# Fitting a nanobody against a helical protein surface

A helix with small nonpolar side chains set among charged ones poses a chemical problem. A binder has to shield the nonpolar surface from water without crowding it, and without burying a charge that has no partner. Here the surface belonged to a DUF2007 domain-containing protein from Alcaligenaceae, and the binder was a 122-residue nanobody.

Target sequence: MVPVYTPKSEPETAVIVALMEAYGIAYFMQGGAFGTMYPGPVSNSLNARTLMVEDDQAELARELLRPFL

Starting nanobody: QVQLVESGGGLVQAGGSLRLSCAASGLTISDKVLGWFRQAPGKEREFVAAITWDGSTYYADSVKGRFTISRDNSKNTQYLQMNSLKPEDTAVYYCAAIELLDSSYVSYKIYWGQGTQVTVSS

Structure prediction before any mutation:
Amino acid sequence: MVPVYTPKSEPETAVIVALMEAYGIAYFMQGGAFGTMYPGPVSNSLNARTLMVEDDQAELARELLRPFL
Amino acid sequence: QVQLVESGGGLVQAGGSLRLSCAASGLTISDKVLGWFRQAPGKEREFVAAITWDGSTYYADSVKGRFTISRDNSKNTQYLQMNSLKPEDTAVYYCAAIELLDSSYVSYKIYWGQGTQVTVSS
Repeated sequence: MVPVYTPKSEPETAVIVALMEAYGIAYFMQGGAFGTMYPGPVSNSLNARTLMVEDDQAELARELLRPFL
Repeated sequence: QVQLVESGGGLVQAGGSLRLSCAASGLTISDKVLGWFRQAPGKEREFVAAITWDGSTYYADSVKGRFTISRDNSKNTQYLQMNSLKPEDTAVYYCAAIELLDSSYVSYKIYWGQGTQVTVSS
């Protein structure tokens, strides 16, 4: 699995996950440990999650994410 | 029980306009991501547009500038305004609502409508 994008917000993350699901892309959101230690809106960078996708689907995933960049 | 019902599809001439509606029941859309996907015969389902609960919008490159997604939370309904329609826009259009289940692990449930046919003649 390779990193392709770190969403800027929870709403953006929801759209991106829906796209991965709809296109059948194998993915997971890799979260930082700070997300579990600092719950709430204190800092989105401390709660940031990175979209990880299967290596052979990374190009398709990046193409789908173009509207978010 | 959740139901999404699309309406507003049909046959239209190239250059024309259509407005699709998607009414939700059993689900409140105000805190959901809403979207539209489409599937032409013999092709994979593709993303068209999405709108988030904070009002941000996202469009596929093929429809940007021609299509507008919107929502009316008081009617529990989302809309897709389709302008300057082309034959390649011909597809079954599906509305979707995305519910966040667990923000710690970013778990989502996607609800799909049954689809409405849009046919654009040349």

All structures and binding changes described here were computed from predicted interfaces, and none was measured. Residues are numbered sequentially along each chain, without an antibody numbering scheme.

In the starting model, the nanobody's CDR2 loop covered the target helix around Pro11 and Val15, while CDR3 lay against Ala14, Val17 and Ala18 and reached Met29 and Arg49. Framework aromatics met the target's Leu19, Ala22 and Tyr23. This design was the first running best.

## Round 1: Tyr58→Trp

Carrying Tyr58→Trp, the binder was predicted to bind about as well as the running best. Tyr58, in CDR2, rested against the target's Glu12, Val15 and Phe68, and tryptophan reached the same residues. Either aromatic ring apparently served, and tyrosine stayed.

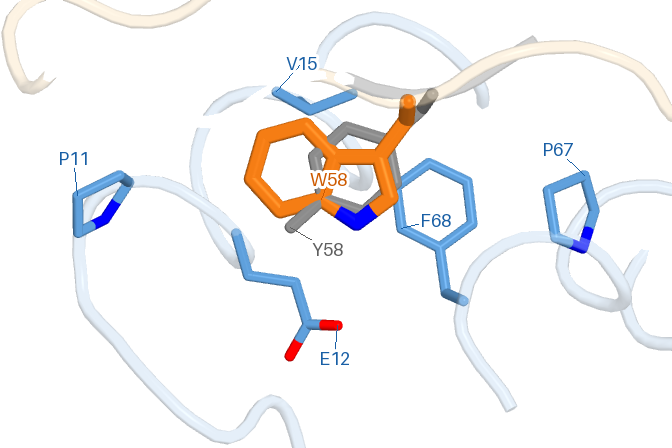
Tyr58→Trp beside Glu12, Val15 and Phe68, with the old side chain gray, the new one orange and target residues blue. Only one of the repeated predictions is pictured each time, with dashes for its possible hydrogen bonds; a bond that most other predictions lack is treated as absent in the text.

## Round 2: Thr52→Asn

Introduced into CDR2, Thr52→Asn was a predicted setback for binding. Threonine had packed against the target's Pro11, whereas the variant could not be placed with confidence. A polar amide may suit proline's hydrocarbon ring less well than threonine's methyl group does. The edit was dropped.

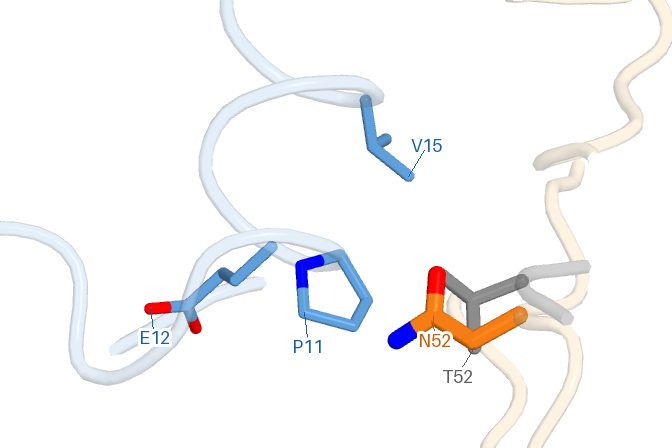
Thr52→Asn near the target's Pro11, Glu12 and Val15.

## Round 3: Val106→Gly

Modelled binding strength for the Val106→Gly variant seemed level with the running best. This CDR3 valine had leaned on the target's Met29 and Arg49, while glycine only grazed Arg49. That packing apparently contributed little on balance, but valine remained.

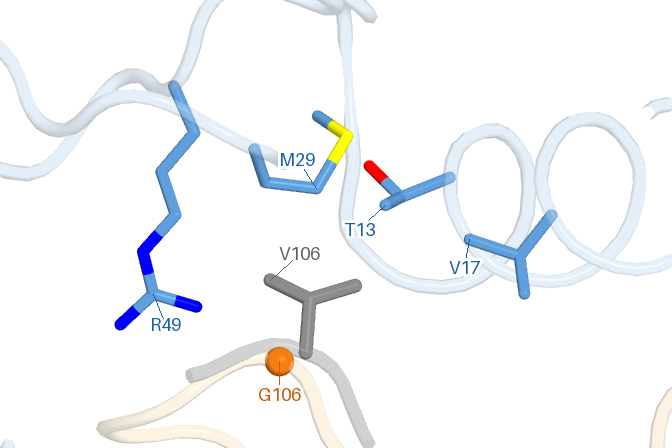
Val106→Gly with the target's Val17, Met29 and Arg49.

## Round 4: Asp31→Asn

Following Asp31→Asn, the complex showed essentially unchanged predicted binding. Neither residue at this CDR1 position made lasting contact with the target, which probably explains why removing the charge mattered so little. It was not kept.

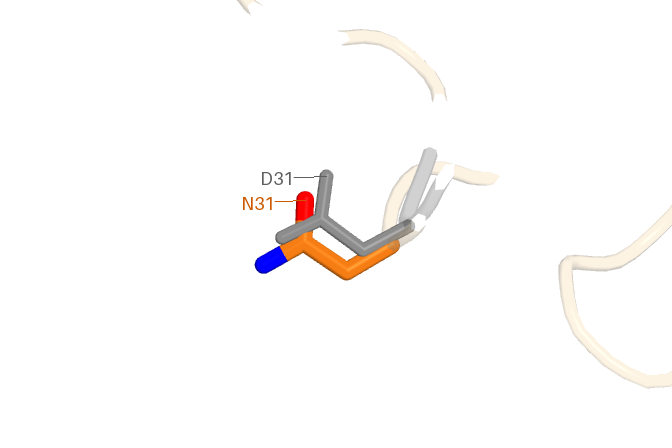
Asp31→Asn, with no target residue close enough to draw.

## Round 5: Ser104→Asn

With Ser104→Asn, the binder was expected to be no different from the running best. Both residues made a backbone hydrogen bond from CDR3 to the target's Arg49, and such a bond need not depend on the side chain. Serine stayed.

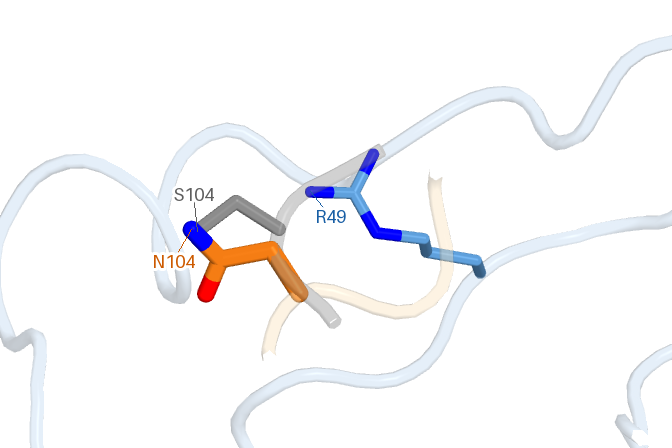
Ser104→Asn beside the target's Arg49.

## Round 6: Tyr58→Ser and Leu100→Phe

Together, Tyr58→Ser and Leu100→Phe were a large predicted setback and were discarded. Tyr58 had covered the target's Glu12, Val15 and Phe68, while Leu100 in CDR3 only brushed Glu10. The variant had no reliable pose, so the lost ring, the added bulk or both could be responsible.

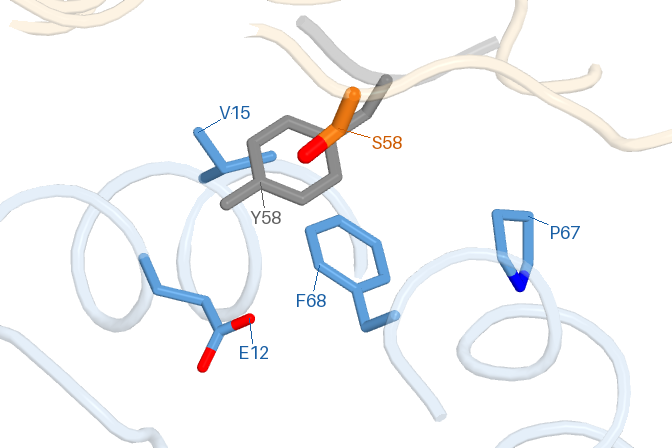
Tyr58→Ser near the target's Glu12, Val15 and Phe68.

## Round 7: Ser103→Asp and Ser104→Thr

Computed binding for the Ser103→Asp and Ser104→Thr variant seemed level with the running best. In CDR3, Asp103 gave up serine's faint contacts with the target's Glu10 and Arg49, forming no steady salt bridge. Thr104 preserved the backbone bond to Arg49. Neither edit was retained.

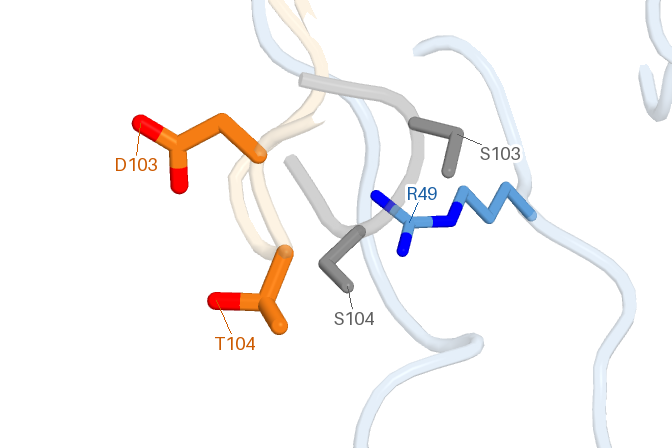
Ser103→Asp and Ser104→Thr near the target's Arg49, with the old binder laid onto the new pose.

## Round 8: Tyr108→Val

Following Tyr108→Val, the complex showed greatly improved predicted binding. Tyrosine in CDR3 had packed against the target's Ala14 and Val17, whereas valine sat on Val17 and Ala18. A compact, branched side chain plausibly lets the loop settle closer to these small residues. This variant became the running best.

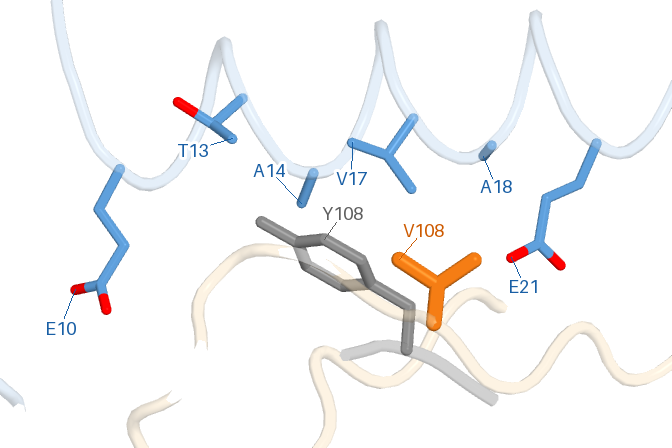
Tyr108→Val against the target's Ala14, Val17 and Ala18.

## Round 9: Tyr105→Met and Val106→Gly

Carrying Tyr105→Met and Val106→Gly, the binder was predicted to be stronger than the running best, and both CDR3 edits went forward. Tyr105 had rested on the target's Glu10, while methionine only skimmed Met29, and the binder's Ser103 now packed against Glu10. Position 106 lost its packing on Met29 but kept a backbone hydrogen bond to the target's Tyr27, already present in the running best.

The loop may have found a more comfortable arrangement. Glycine alone had appeared neutral, but that was before Val108, so neither edit can be given the credit.

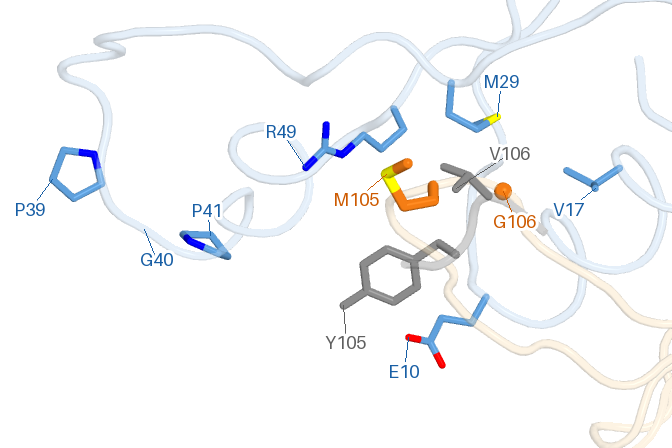
Tyr105→Met and Val106→Gly near the target's Glu10, Met29 and Arg49.

## Round 10: Tyr58→Ser and Ser104→Ala

Introduced together, Tyr58→Ser and Ser104→Ala were a setback for predicted binding and were dropped. Tyr58 had by now been spanning the target's Val15, Pro67 and Phe68, but serine reached only Phe68. Position 104 remained in glancing contact with the target's Met29 and Arg49. The lost aromatic surface is the likelier cause, though this pair did not isolate it.

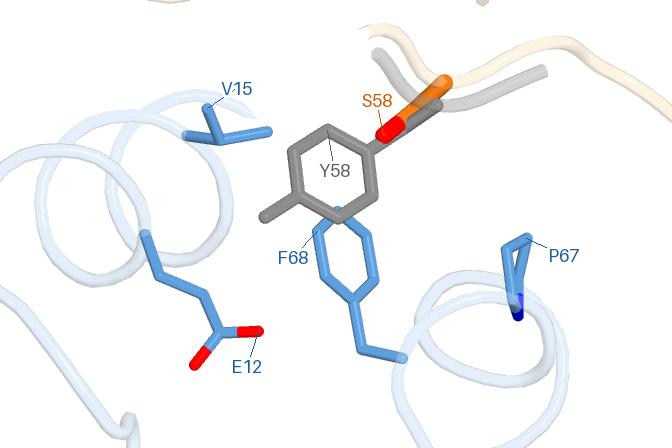
Tyr58→Ser beside the target's Val15, Pro67 and Phe68.

## Round 11: Gly106→Phe and Ile110→Leu

Modelled binding strength with Gly106→Phe and Ile110→Leu seemed far lower than for the running best. Phe106 packed against the target's Thr13, Met29 and Arg49, but the backbone bond to Tyr27 disappeared, as did the contact between the binder's Ser103 and Glu10. Leu110, also in CDR3, spread from the target's Ala18 to Glu21 and Ala22. The added contacts may have come at the price of a displaced loop, and neither edit was kept.

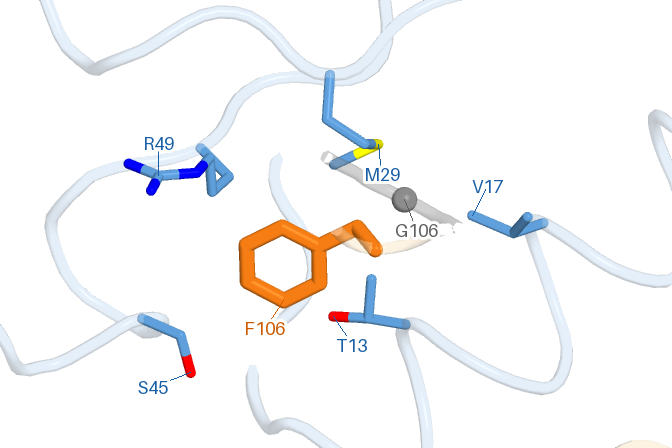
Gly106→Phe among the target's Thr13, Met29 and Arg49.

## Round 12: Tyr58→Trp and Ile110→Val

Following Tyr58→Trp and Ile110→Val, the complex showed severely impaired predicted binding, and the pair was discarded. Tryptophan kept tyrosine's target contacts and added Glu12. Valine only grazed the target's Ala18 and Glu21, where isoleucine had packed against Ala18. The binder's Ser104 gained a backbone bond to Arg49, but framework Arg45 lost its hydrogen bond to the backbone of the target's Ala22.

Since tryptophan had been tolerated earlier, suspicion falls on the shortened residue 110, although the surrounding design had changed.

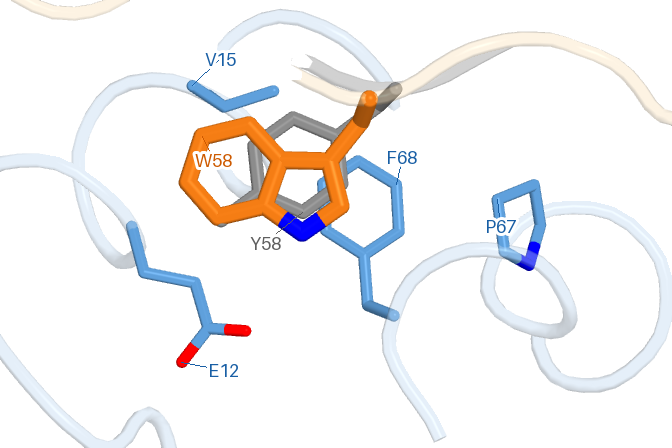
Tyr58→Trp with the target's Glu12, Val15, Pro67 and Phe68.

## Round 13: Tyr58→Ala

Carrying Tyr58→Ala, the binder was predicted to be much weaker than the running best. Alanine retained the target's Phe68 but lost Val15 and Pro67. Farther away, the binder's Arg45 and Trp112 both let go of the target's Ala22. This single edit suggests that a broad ring at position 58 helps seat the whole nanobody, in keeping with both serine variants. Tyrosine stayed.

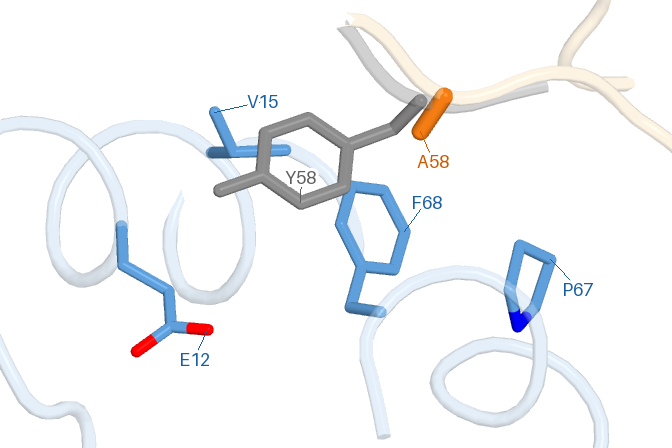
Tyr58→Ala near the target's Val15, Pro67 and Phe68.

## Round 14: Val33→Phe and Gly106→Ala

Together, Val33→Phe and Gly106→Ala were a large setback for computed binding and were not kept. Val33 in CDR1 had touched the target's Val15, and Gly106 had bonded to Tyr27, but the variant yielded no trustworthy pose. Phenylalanine may have crowded the helix, though a cost from alanine cannot be excluded.

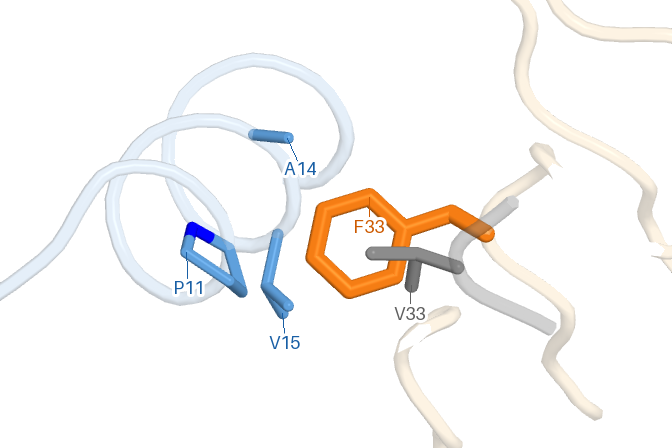
Val33→Phe beside the target's Pro11, Ala14 and Val15.

## Round 15: Val33→Ala and Ser104→Gly

Predicted binding strength for the Val33→Ala and Ser104→Gly variant seemed higher, and it became the running best. Ala33 only brushed the target's Ala14 and Val15. Packing against Val15 passed to the binder's Ala50, as both position 33 and Tyr58 eased away from it. Gly104, like serine, lightly touched the target's Met29 and Arg49. A closer fit or a freer loop could be responsible, but the contacts do not settle which.

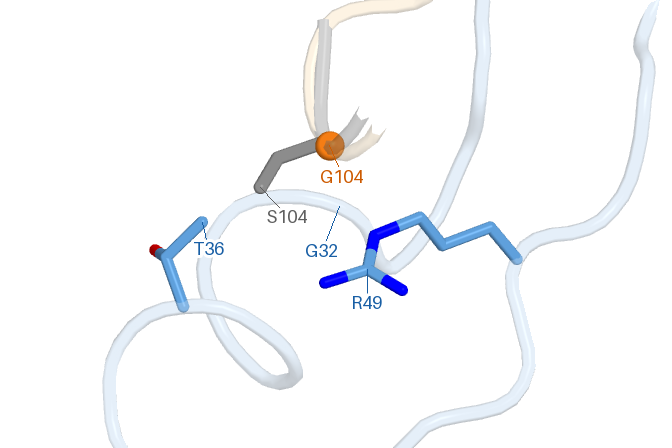
Ser104→Gly near the target's Gly32, Thr36 and Arg49.

## Round 16: Ala50→Leu and Thr52→Phe

Following Ala50→Leu and Thr52→Phe, the complex showed sharply impaired predicted binding. These small CDR2 residues had lain against the target's Val15 and Pro11, respectively. With both enlarged, no dependable pose emerged, perhaps because the helix left too little room. Both edits were dropped.

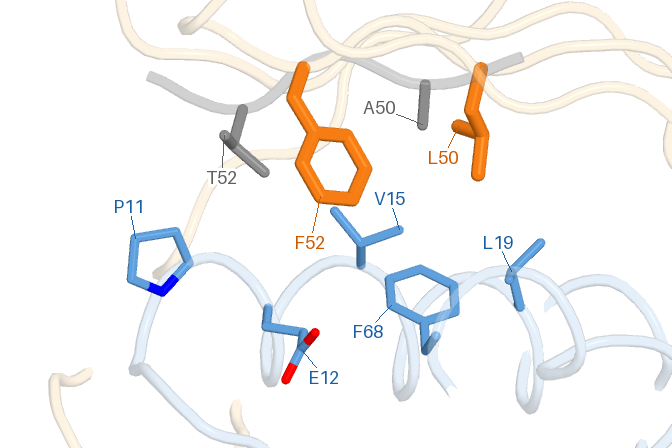
Ala50→Leu and Thr52→Phe near the target's Pro11, Val15 and Leu19.

## Round 17: Thr52→Tyr and Asp54→Lys

Carrying Thr52→Tyr and Asp54→Lys, the binder was expected to be far weaker than the running best. Both original CDR2 residues had packed on the target's Pro11, and the variant's placement was uncertain. Nearby target glutamates might seem to invite lysine, but any benefit was not apparent alongside the bulky tyrosine. The pair was discarded.

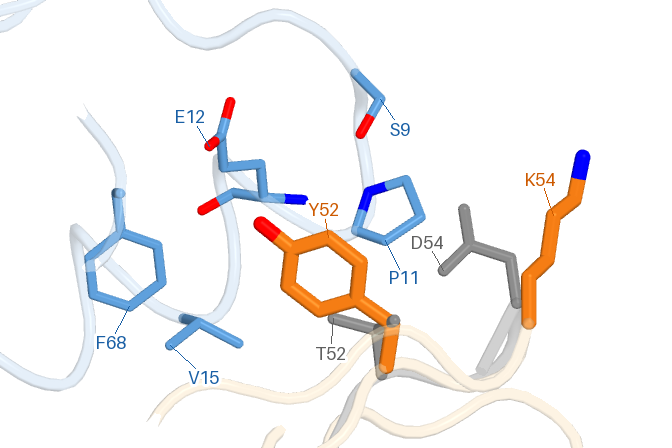
Thr52→Tyr and Asp54→Lys around the target's Pro11, Glu12 and Val15.

## Round 18: Tyr59→Arg and Leu100→Pro

Introduced together, Tyr59→Arg and Leu100→Pro were a neutral change for predicted binding and were not adopted. Position 59 in CDR2 grazed the target's Pro67 with either residue. Proline lost leucine's packing on the target's Glu10 and Ala14, and the binder's Ser103 also left Glu10. The contacts do not explain why these losses cost so little.

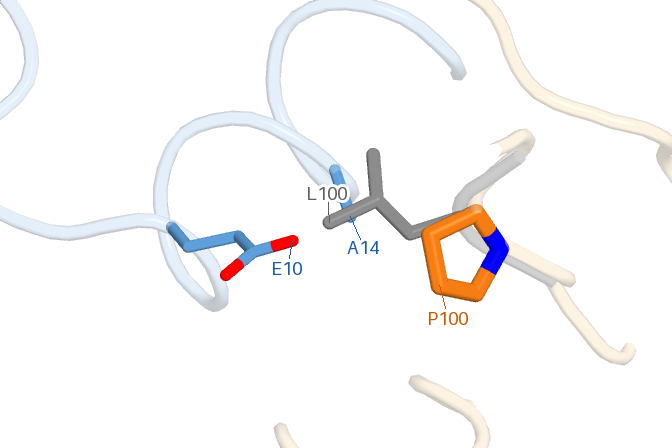
Leu100→Pro near the target's Glu10 and Ala14.

## The resulting design

The overall best was the design from round 15, carrying Val33→Ala, Ser104→Gly, Tyr105→Met, Val106→Gly and Tyr108→Val. It had a confidently modelled interface and was predicted to bind far better than the starting nanobody.

Final sequence: QVQLVESGGGLVQAGGSLRLSCAASGLTISDKALGWFRQAPGKEREFVAAITWDGSTYYADSVKGRFTISRDNSKNTQYLQMNSLKPEDTAVYYCAAIELLDSGMGSVKIYWGQGTQVTVSS

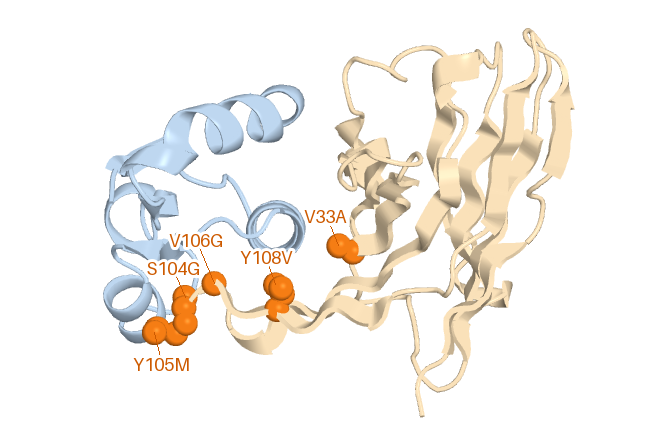
The final complex, with the target pale blue, the binder pale orange and side chains that differ from the start as orange spheres.

## What this target wants from a binder

The predictions favor compact side chains against the target helix. The clearest case is the binder's Val108 on Val17 and Ala18. They also favor keeping Ile110 on Ala18, Ala50 on Val15 and Thr52 on Pro11, with a small residue at 33, although the evidence for these comes mostly from paired edits. Position 58 needs breadth instead, with an aromatic ring covering the target's Pro67 and Phe68.

In CDR3, the predictions favor glycine at 106 with its backbone bond to the target's Tyr27, while position 104 accepts several small or polar residues. The binder's Phe37, Phe47, Trp53 and Trp112 also line the helix, Arg45 bonds to the backbone of the target's Ala22, and Asp61 forms a salt bridge with its Arg66. These were never edited, so their importance remains untested.

The changes to avoid, according to the predictions, are shrinking residue 58, placing asparagine at 52 and, less certainly, adding bulk at 33, 50, 52 or 106 or replacing Ile110. On this surface, a close fit appears to matter more than extra contacts.